Nanobody designs against Borreliaceae TsaB

The target was TsaB, a dimerization subunit of the tRNA threonylcarbamoyltransferase complex, from Borreliaceae.

Target sequence: MMNTLAIEYSYRTLLIYFEINDEVLSIVKYKDEINYSISVPKLFNDFVLENSIDLNQLDLLINSSGPGSFTGLRISLSFIKGLSLGLSVPFVNIPTFDVFARLVHTRADKLVLSFTAGRYFLGCYRDFRLCGGIFCFSESELFEYLDNLDSKFIIVGNGIEFVCEKLKNKFEIFSDLEPFGAVLTELGKLKYLERGRQGDDILSGPFYVRLSDAEINSHLLK

Starting nanobody, numbered sequentially: QVQLVESGGGLVQAGDSLTLSCAASGRTYSVYAMGWFRQHPGKEREFVASIILISGRTYYADSVKGRFTISRDDVKNMVYLQMNSLKPEDTAVYYCAASDYPYKTRKAEDYKYWGQGTQVTVSS

This is the structural model for those sequences.
């Protein structure tokens, strides 16, 4: 049995998700509930102490690596790297959009959509794989793009509540995001095992939207 | 709304093999795990085997390890239970189950959807 910690902070909420000894222990905190005197490490430590979690039992750390909030992604990755060094436990990054695509467990085409910092990020998935990269759109650019798509796509993602009614005119929206922590964890375990039980390089840089993918779509950022 | 239909049950002799099939239909894209349970006369359902659909990881009850194999066909939305070296104590109604969660796959309460069951009878 593999004991794990998964962290997601790519959007508006911090998720801390443990699977230890066949039990799930998790907490969700909104960003506005985290003031300057309560840092992520302190919130984490308080949660661990309150629930008597033995961090020495951990086998793998898992981080949701974006796209998403620049600040959140930097905090979660730095924290995961610190834990990995301090506990001598490997870590893996899982692209946040891959988690959303797996929440809709079908080989059918999917659109993963999230809103952050005034922009819409969109990835097209086929057979659970990202096709062509991640677009960055204004609202008007988003709907111009979507008008040319087949209505067979299922949409999943974060922060799309303001456009949800317009999206439902053409697309099915998958809205059960509760399994996010469990799906993130499963993908992390799979990546770790497929690498022969090796984690990601602790010296690697941040995993934001790849610049080359953003450059391909940069004409849509205006 | 997921529907599960088992097939492949029947009467066999001790030492024989049998393959159970479970067809899933409906809105299967929220199904993350599938499993097999069995119910002996007058007893509660007990865990037999499960598979996590995202990774293909499998779990087995101790009583069936080495004899039973769970597998899947994602294209057909099918899950199979290959039962080898059957014993009279394997006689039960076998149920297919599906979970909307990719964890906690060894207890009946972890499963949201259930088939109607298929009888397996192993004569001595």
């Amino acid at each position: 049995m593999m004991n794990t910690l998964a962290i997601e902070y790519s959007y508006r909420t911090l998720l801390i998700y443990f699977e230890i000894n066949d039990e799930v222990l998790s907490i969700v905190k909104y960003k506005d509930e985290i003031n300057y005197s309560i840092s992520v490490p302190k919130l984490f430590n308080d949660f661990v102490l309150e629930n008597s979690i033995d961090l020495n039992q951990l086998d793998l750390l898992i981080n949701s690596s974006g796209p998403g909030s620049f600040t959140g992604l930097r905090i979660s990755l730095s924290f995961i790297k610190g834990l990995s060094l301090g506990l001598s436990v490997p870590f893996v990054n899982i692209p946040t959009f891959d988690v959303f695509a797996r929440l809709v467990h079908t080989r059918a085409d999917k659109l993963v959509l999230s809103f952050t910092a005034g922009r819409y990020f969109l990835g097209c998935y086929r057979d659970f794989r990202l096709c062509g990269g991640i677009f960055c759109f204004s609202e008007s650019e988003l709907f111009e793009y979507l008008d040319n798509l087949d209505s067979k796509f299922i949409i999943v993602g974060n922060g799309i509540e303001f456009v949800c009614e317009k999206l439902k005119n053409k697309f099915e929206i998958f809205s059960d995001l509760e399994p996010f922590g469990a799906v993130l964890t499963e993908l992390g375990k799979l990546k770790y095992l497929e690498r022969g039980r090796q984690g990601d390089d602790i010296l690697s840089g941040p995993f934001y939207v790849r610049l080359s993918d953003a450059e391909i779509n940069s004409h849509l950022l205006k | 709304q997921v529907q599960l239909v088992e097939s492949g049950g029947g009467l066999v002799q001790a030492g024989d093999s049998l393959t159970l099939s479970c067809a899933a239909s409906g809105r299967t894209y929220s199904v993350y795990a599938m499993g097999w349970f069995r119910q002996h006369p007058g007893k509660e359902r007990e865990f037999v085997a499960s598979i996590i659909l995202i990774s293909g990881r499998t779990y087995y009850a101790d009583s069936v390890k080495g004899r039973f194999t769970i597998s899947r066909d994602d294209v057909k939305n099918m899950v199979y239970l290959q039962m080898n070296s059957l014993k009279p104590e394997d006689t039960a109604v076998y149920y297919c189950a599906a979970s909307d969660y990719p964890y906690k796959t060894r207890k009946a309460e972890d499963y949201k959807y259930w088939g109607q069951g298929t009888q397996v009878t192993v004569s001595s």

All structures and outcomes here are model-based predictions, and none has been checked by experiment.

The first design combined Y29K, I54V and Y103P. In the starting baseline, CDR1 Tyr29 lay against the target's Val104, His105, Thr106, Ile154 and Phe174, with hydrogen bonds to Glu172 and the His105 backbone. CDR2 Ile54 touched target Val183 and Glu186, and CDR3 Tyr103 touched target Val24. The result was a large predicted loss. No reliable pose emerged, possibly because all three loops gave up packing surface at once.

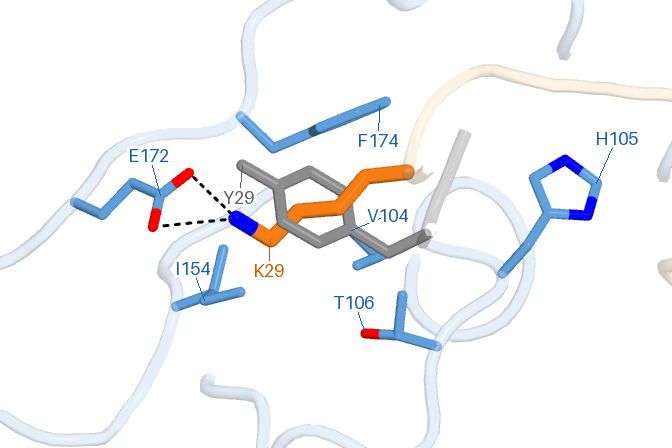
Y29K (old side chain gray, new one orange) near target residues in blue, including His105, Ile154 and Phe174. Each close-up shows one of several predicted models, with close polar atoms joined by dashes; the text follows the consensus of the predictions, so the two can differ.

Y32E, I54V and Y103S altered two of the same contacts along with CDR1 Tyr32, which hydrogen-bonded to the target's Leu103 backbone and rested on Leu103, His105 and Pro179. This design was a much poorer predicted binder. Its placement was uncertain. A carboxylate would probably suit that partly nonpolar site badly, though the other substitutions may have contributed.

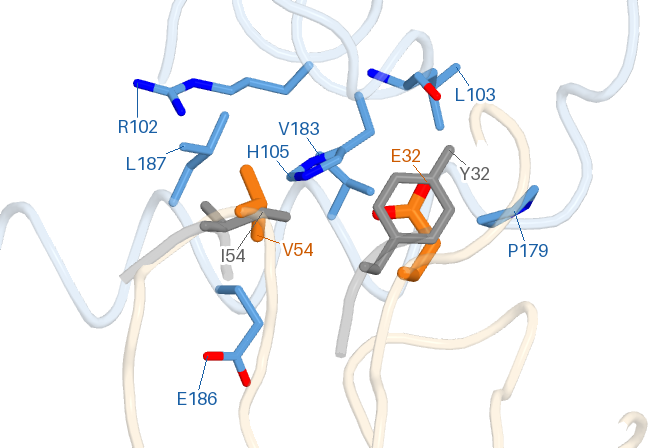
Y32E and I54V with target Leu103, His105, Pro179, Val183 and Glu186.

S55P alone replaced a CDR2 serine that touched and hydrogen-bonded to target Glu186. The modelled interaction became far weaker, with no dependable pose. Proline has neither a hydroxyl nor a backbone NH to donate, and it restricts the backbone, so it may have both removed the bond and distorted the loop.

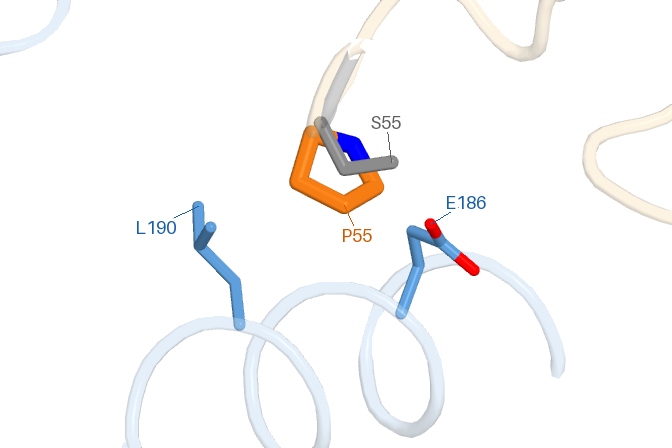
S55P, overlaid on the earlier pose, with target Glu186 and Leu190.

In CDR3, Y101L and P102L replaced two residues that touched target Ala182, with Tyr101 also reaching target Glu178. The pair was predicted to improve binding and entered the baseline. Leu101 made no lasting contact, while Leu102 covered the target's Ala182 and Val183. Leucine plausibly suited this nonpolar helix surface, but neither substitution was tried alone.

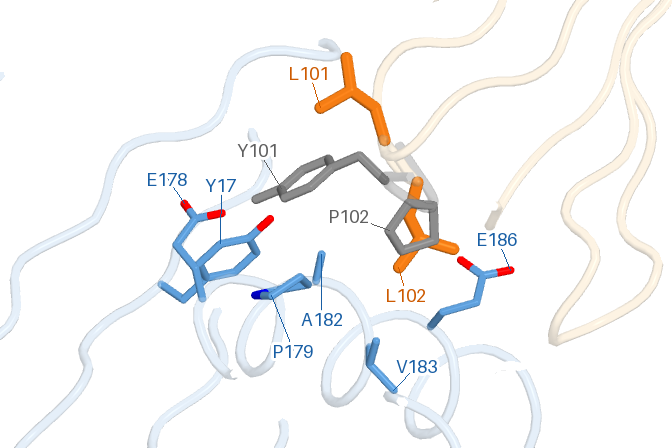
P102L and Y101L near target Glu178, Ala182 and Val183.

Y32T, I52Y and R57F followed. Tyr32 held its hydrogen bond and now also touched target Val183. In CDR2, Ile52 leaned on target Glu186, and Arg57 formed a salt bridge with it while sitting near the like charge of target Lys189. The design was expected to be a far weaker binder. It could not be placed reliably. Losing the tyrosine ring and the salt bridge may have outweighed any relief of repulsion.

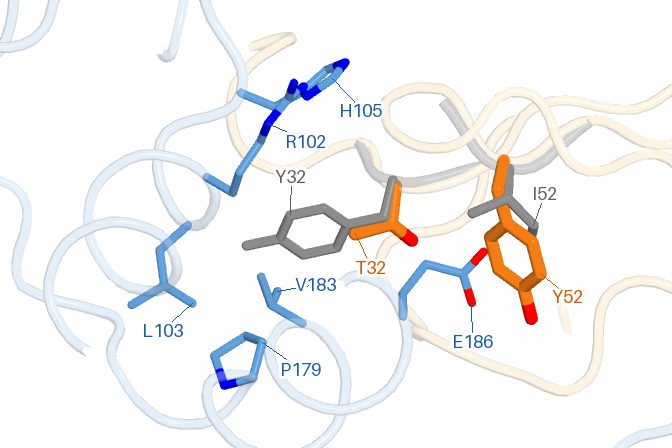
Y32T and I52Y, overlaid on the earlier pose, with target Leu103, His105 and Glu186.

D100T, L102P and K104Y all fell in CDR3, where Asp100 had no stable contact, Leu102 covered target Ala182 and Val183, and Lys104 grazed target Asp22. Predicted binding was essentially unchanged, and the baseline was kept. Thr100 made no steady contact, Pro102 met the target's Pro179, Ala182 and Val183, and Tyr104 rested on its Asp22. Binder Asp74 gained a salt bridge to target Arg107, while Tyr32 left target Val183. These shifts may have cancelled, and proline appeared workable at 102 in this setting.

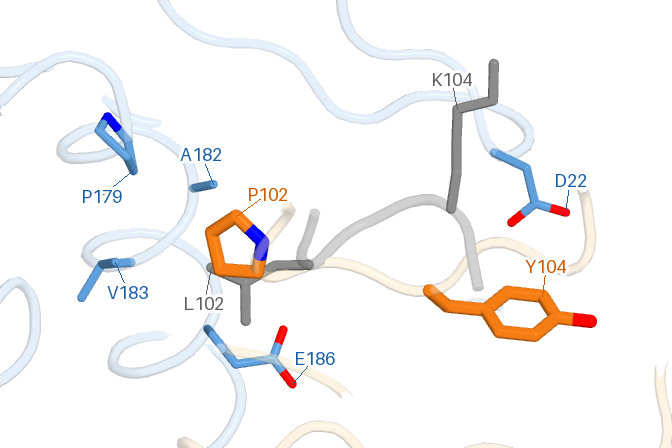
L102P and K104Y with target Asp22, Pro179, Ala182 and Val183.

I52R, L102Y and Y103R replaced the binder residues lying against the target's Glu186, its Ala182 and Val183, and its Glu19 and Val24, respectively. They were predicted to impair binding severely, and no convincing pose was found. Although acidic partners were near both arginines, the longer side chains and the bulky tyrosine may not have fitted.

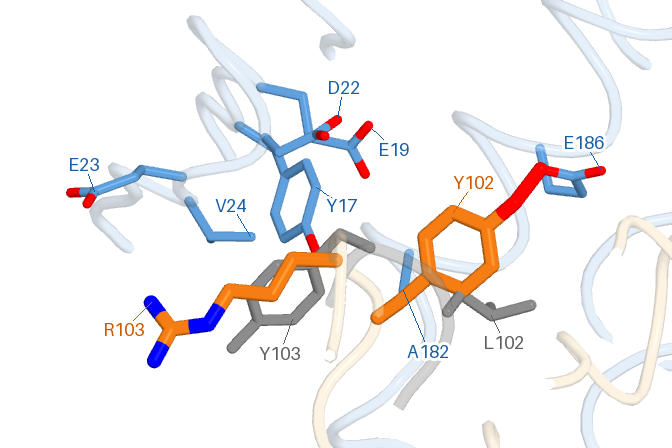
L102Y and Y103R near target Glu19, Val24, Ala182 and Glu186.

Y32K removed the tyrosine bonded to the target's Leu103 backbone, and Y59F took the hydroxyl from a CDR2 residue touching target Met1. A large predicted loss followed, without a settled pose. Glutamate, threonine and lysine at 32 had now all accompanied steep losses, suggesting that the tyrosine mattered, although it was never changed alone.

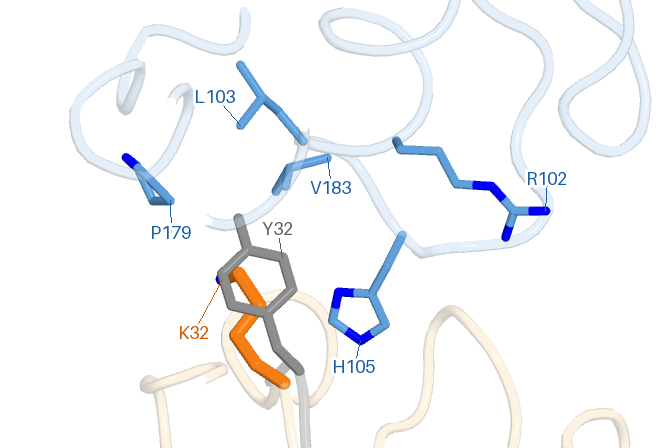
Y32K with target Leu103, His105, Pro179 and Val183.

V31L enlarged a CDR1 residue that only brushed target His105. This design was a poorer predicted binder. Leu31 still made only glancing contact, and binder Ile54 newly touched the same histidine. The contacts did not explain the loss.

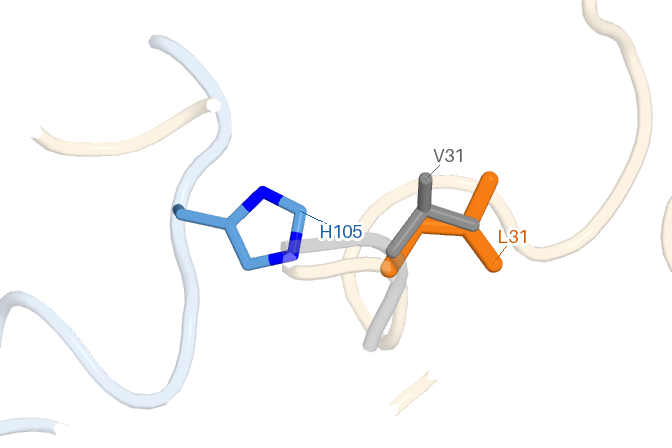
V31L beside target His105.

Next door, S30V replaced a serine in light contact with target Phe174 and Asp176. The modelled interaction got weaker. Val30 kept no steady contact, so a small polar residue may have suited this edge near an aspartate better than a branched nonpolar one.

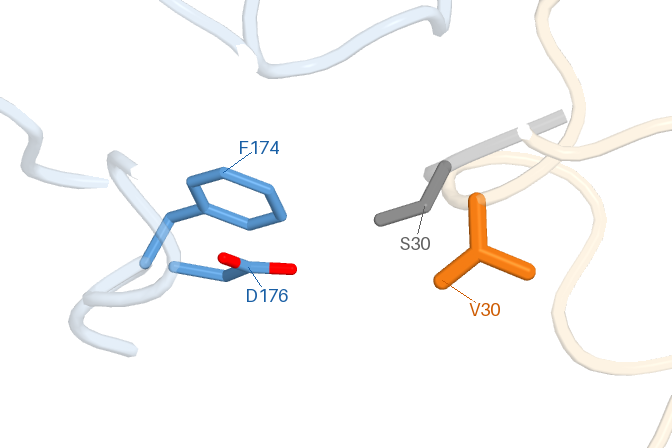
S30V with target Phe174 and Asp176.

T105L changed a CDR3 residue that had no persistent contact with the target. It gave a large predicted gain and was carried into the baseline. Leu105 also stayed off the target, but backbone hydrogen bonds appeared from binder Val31 to target His105 and from binder Lys104 to target Asp22. The effect was probably indirect, perhaps through a better-positioned CDR3.

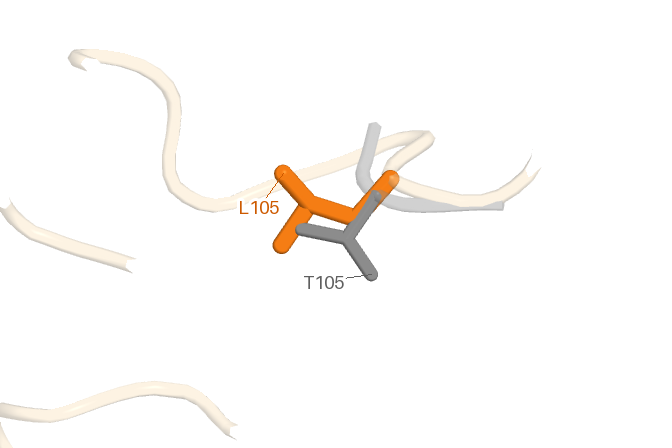
T105L, with no target residue close enough to draw.

Y29R and I52T replaced the tyrosine lying on the target's Val104, Thr106, Ile154 and Phe174 and the isoleucine against its Glu186. The design was expected to be a much weaker binder. Arg29 kept the backbone bond to target His105 but, of those four partners, touched only Thr106. It formed a salt bridge to target Glu172, while binder Arg27 lost its own. Thr52 hydrogen-bonded to target Glu186, which Leu102 now touched too. The new polar contacts apparently did not repay the lost nonpolar packing.

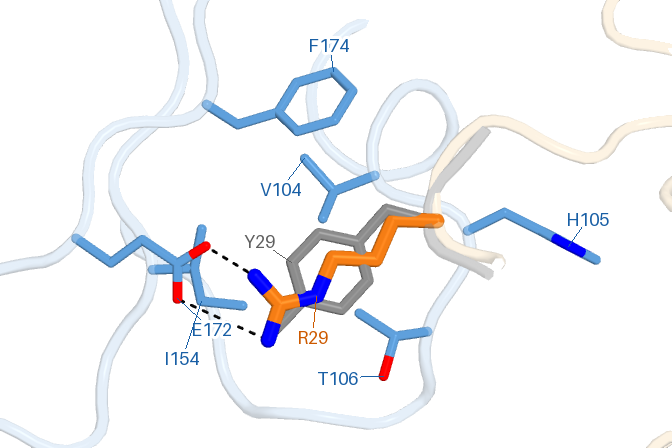
Y29R near target Val104, Thr106, Ile154, Glu172 and Phe174.

I52N, Y103Q and K104F came next. Ile52 touched target Glu186, Tyr103 touched target Val24, and Lys104 had a backbone bond to target Asp22 and a salt bridge to target Glu23. Together the substitutions were predicted to impair binding greatly. With no trustworthy pose, lost packing and a lost charge pair were only plausible explanations.

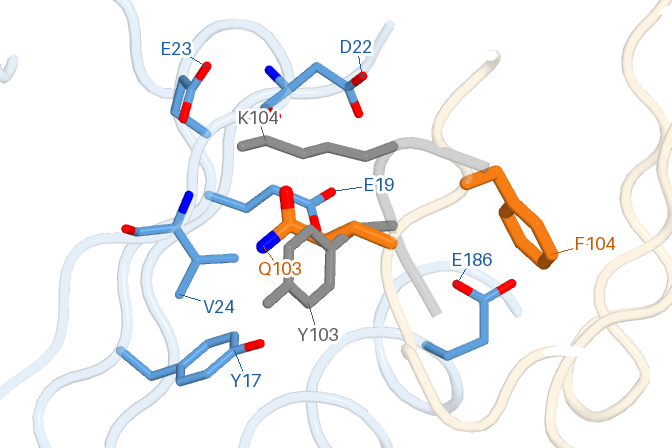
Y103Q and K104F, overlaid on the earlier pose, with target Asp22, Glu23 and Val24.

D100Q, D110N and Y111F changed three CDR3 residues without steady target contacts. This design was a better predicted binder and became the baseline. The new residues made no steady contacts either, leaving the gain unexplained. Removing two negative charges might have helped near a site rich in acidic residues, or the loop might have settled differently.

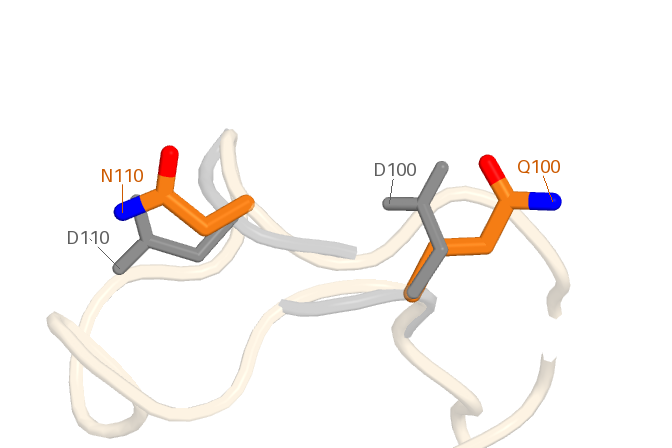
D100Q and D110N, with no target residue close enough to draw.

Y29K, I54V and K104Y replaced the tyrosine on the target's Ile154 and Phe174 patch, the isoleucine on its Val183 and Glu186, and the lysine paired with its Glu23. The modelled interaction became much weaker. Lys29 kept most contacts and bridged to target Glu172, but lost target Ile154, and Arg27 again lost its salt bridge. Val54 and Tyr32 both left target Val183. Tyr104 gave up its salt bridge and the bond to target Asp22, instead touching target Glu23 and Val24 and bonding to the Val24 backbone. Tyr103 gained target Ala182. Thinner packing and lost charge pairs probably shared responsibility.

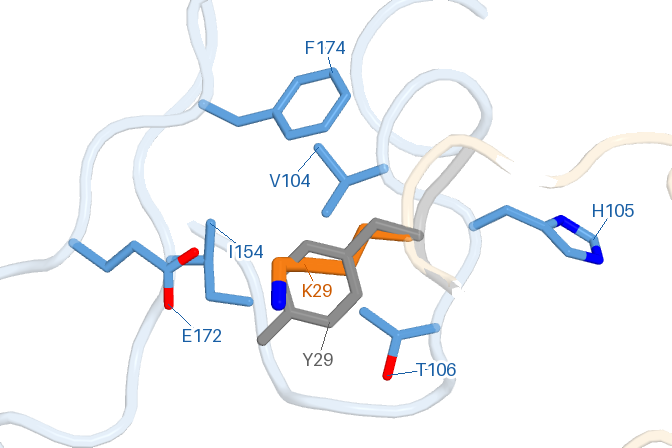
Y29K near target Val104, Ile154, Glu172 and Phe174.

The best design overall carried D100Q, Y101L, P102L, T105L, D110N and Y111F, all in CDR3. It was a far better predicted binder than the start, with a confidently modelled interface.

Final sequence: QVQLVESGGGLVQAGDSLTLSCAASGRTYSVYAMGWFRQHPGKEREFVASIILISGRTYYADSVKGRFTISRDDVKNMVYLQMNSLKPEDTAVYYCAASQLLYKLRKAENFKYWGQGTQVTVSS

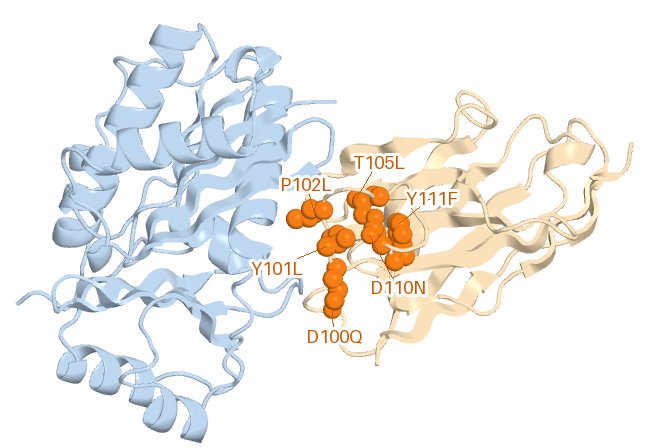
The final complex, with the target pale blue, the binder pale orange and the changed side chains as orange spheres.

The predictions favored keeping binder Tyr29 and Tyr32, whose rings covered the target's loop around His105 and its neighbors, with Arg27 paired to target Glu172. Along the target helix bearing Ala182, Val183 and Glu186, they favored aliphatic binder residues at 52, 54 and 102, with Ser55 and Arg57 as polar partners for the glutamate. Near target Asp22 to Val24, they favored binder Tyr103 and Lys104. Several of these preferences rested on combined substitutions. Away from the contacts, leucine at binder position 105 was the one isolated gain, and a less acidic CDR3 may have helped. The predictions argued against proline at 55, valine at 30, leucine at 31, and trading the binder's contact tyrosines for charged or small residues.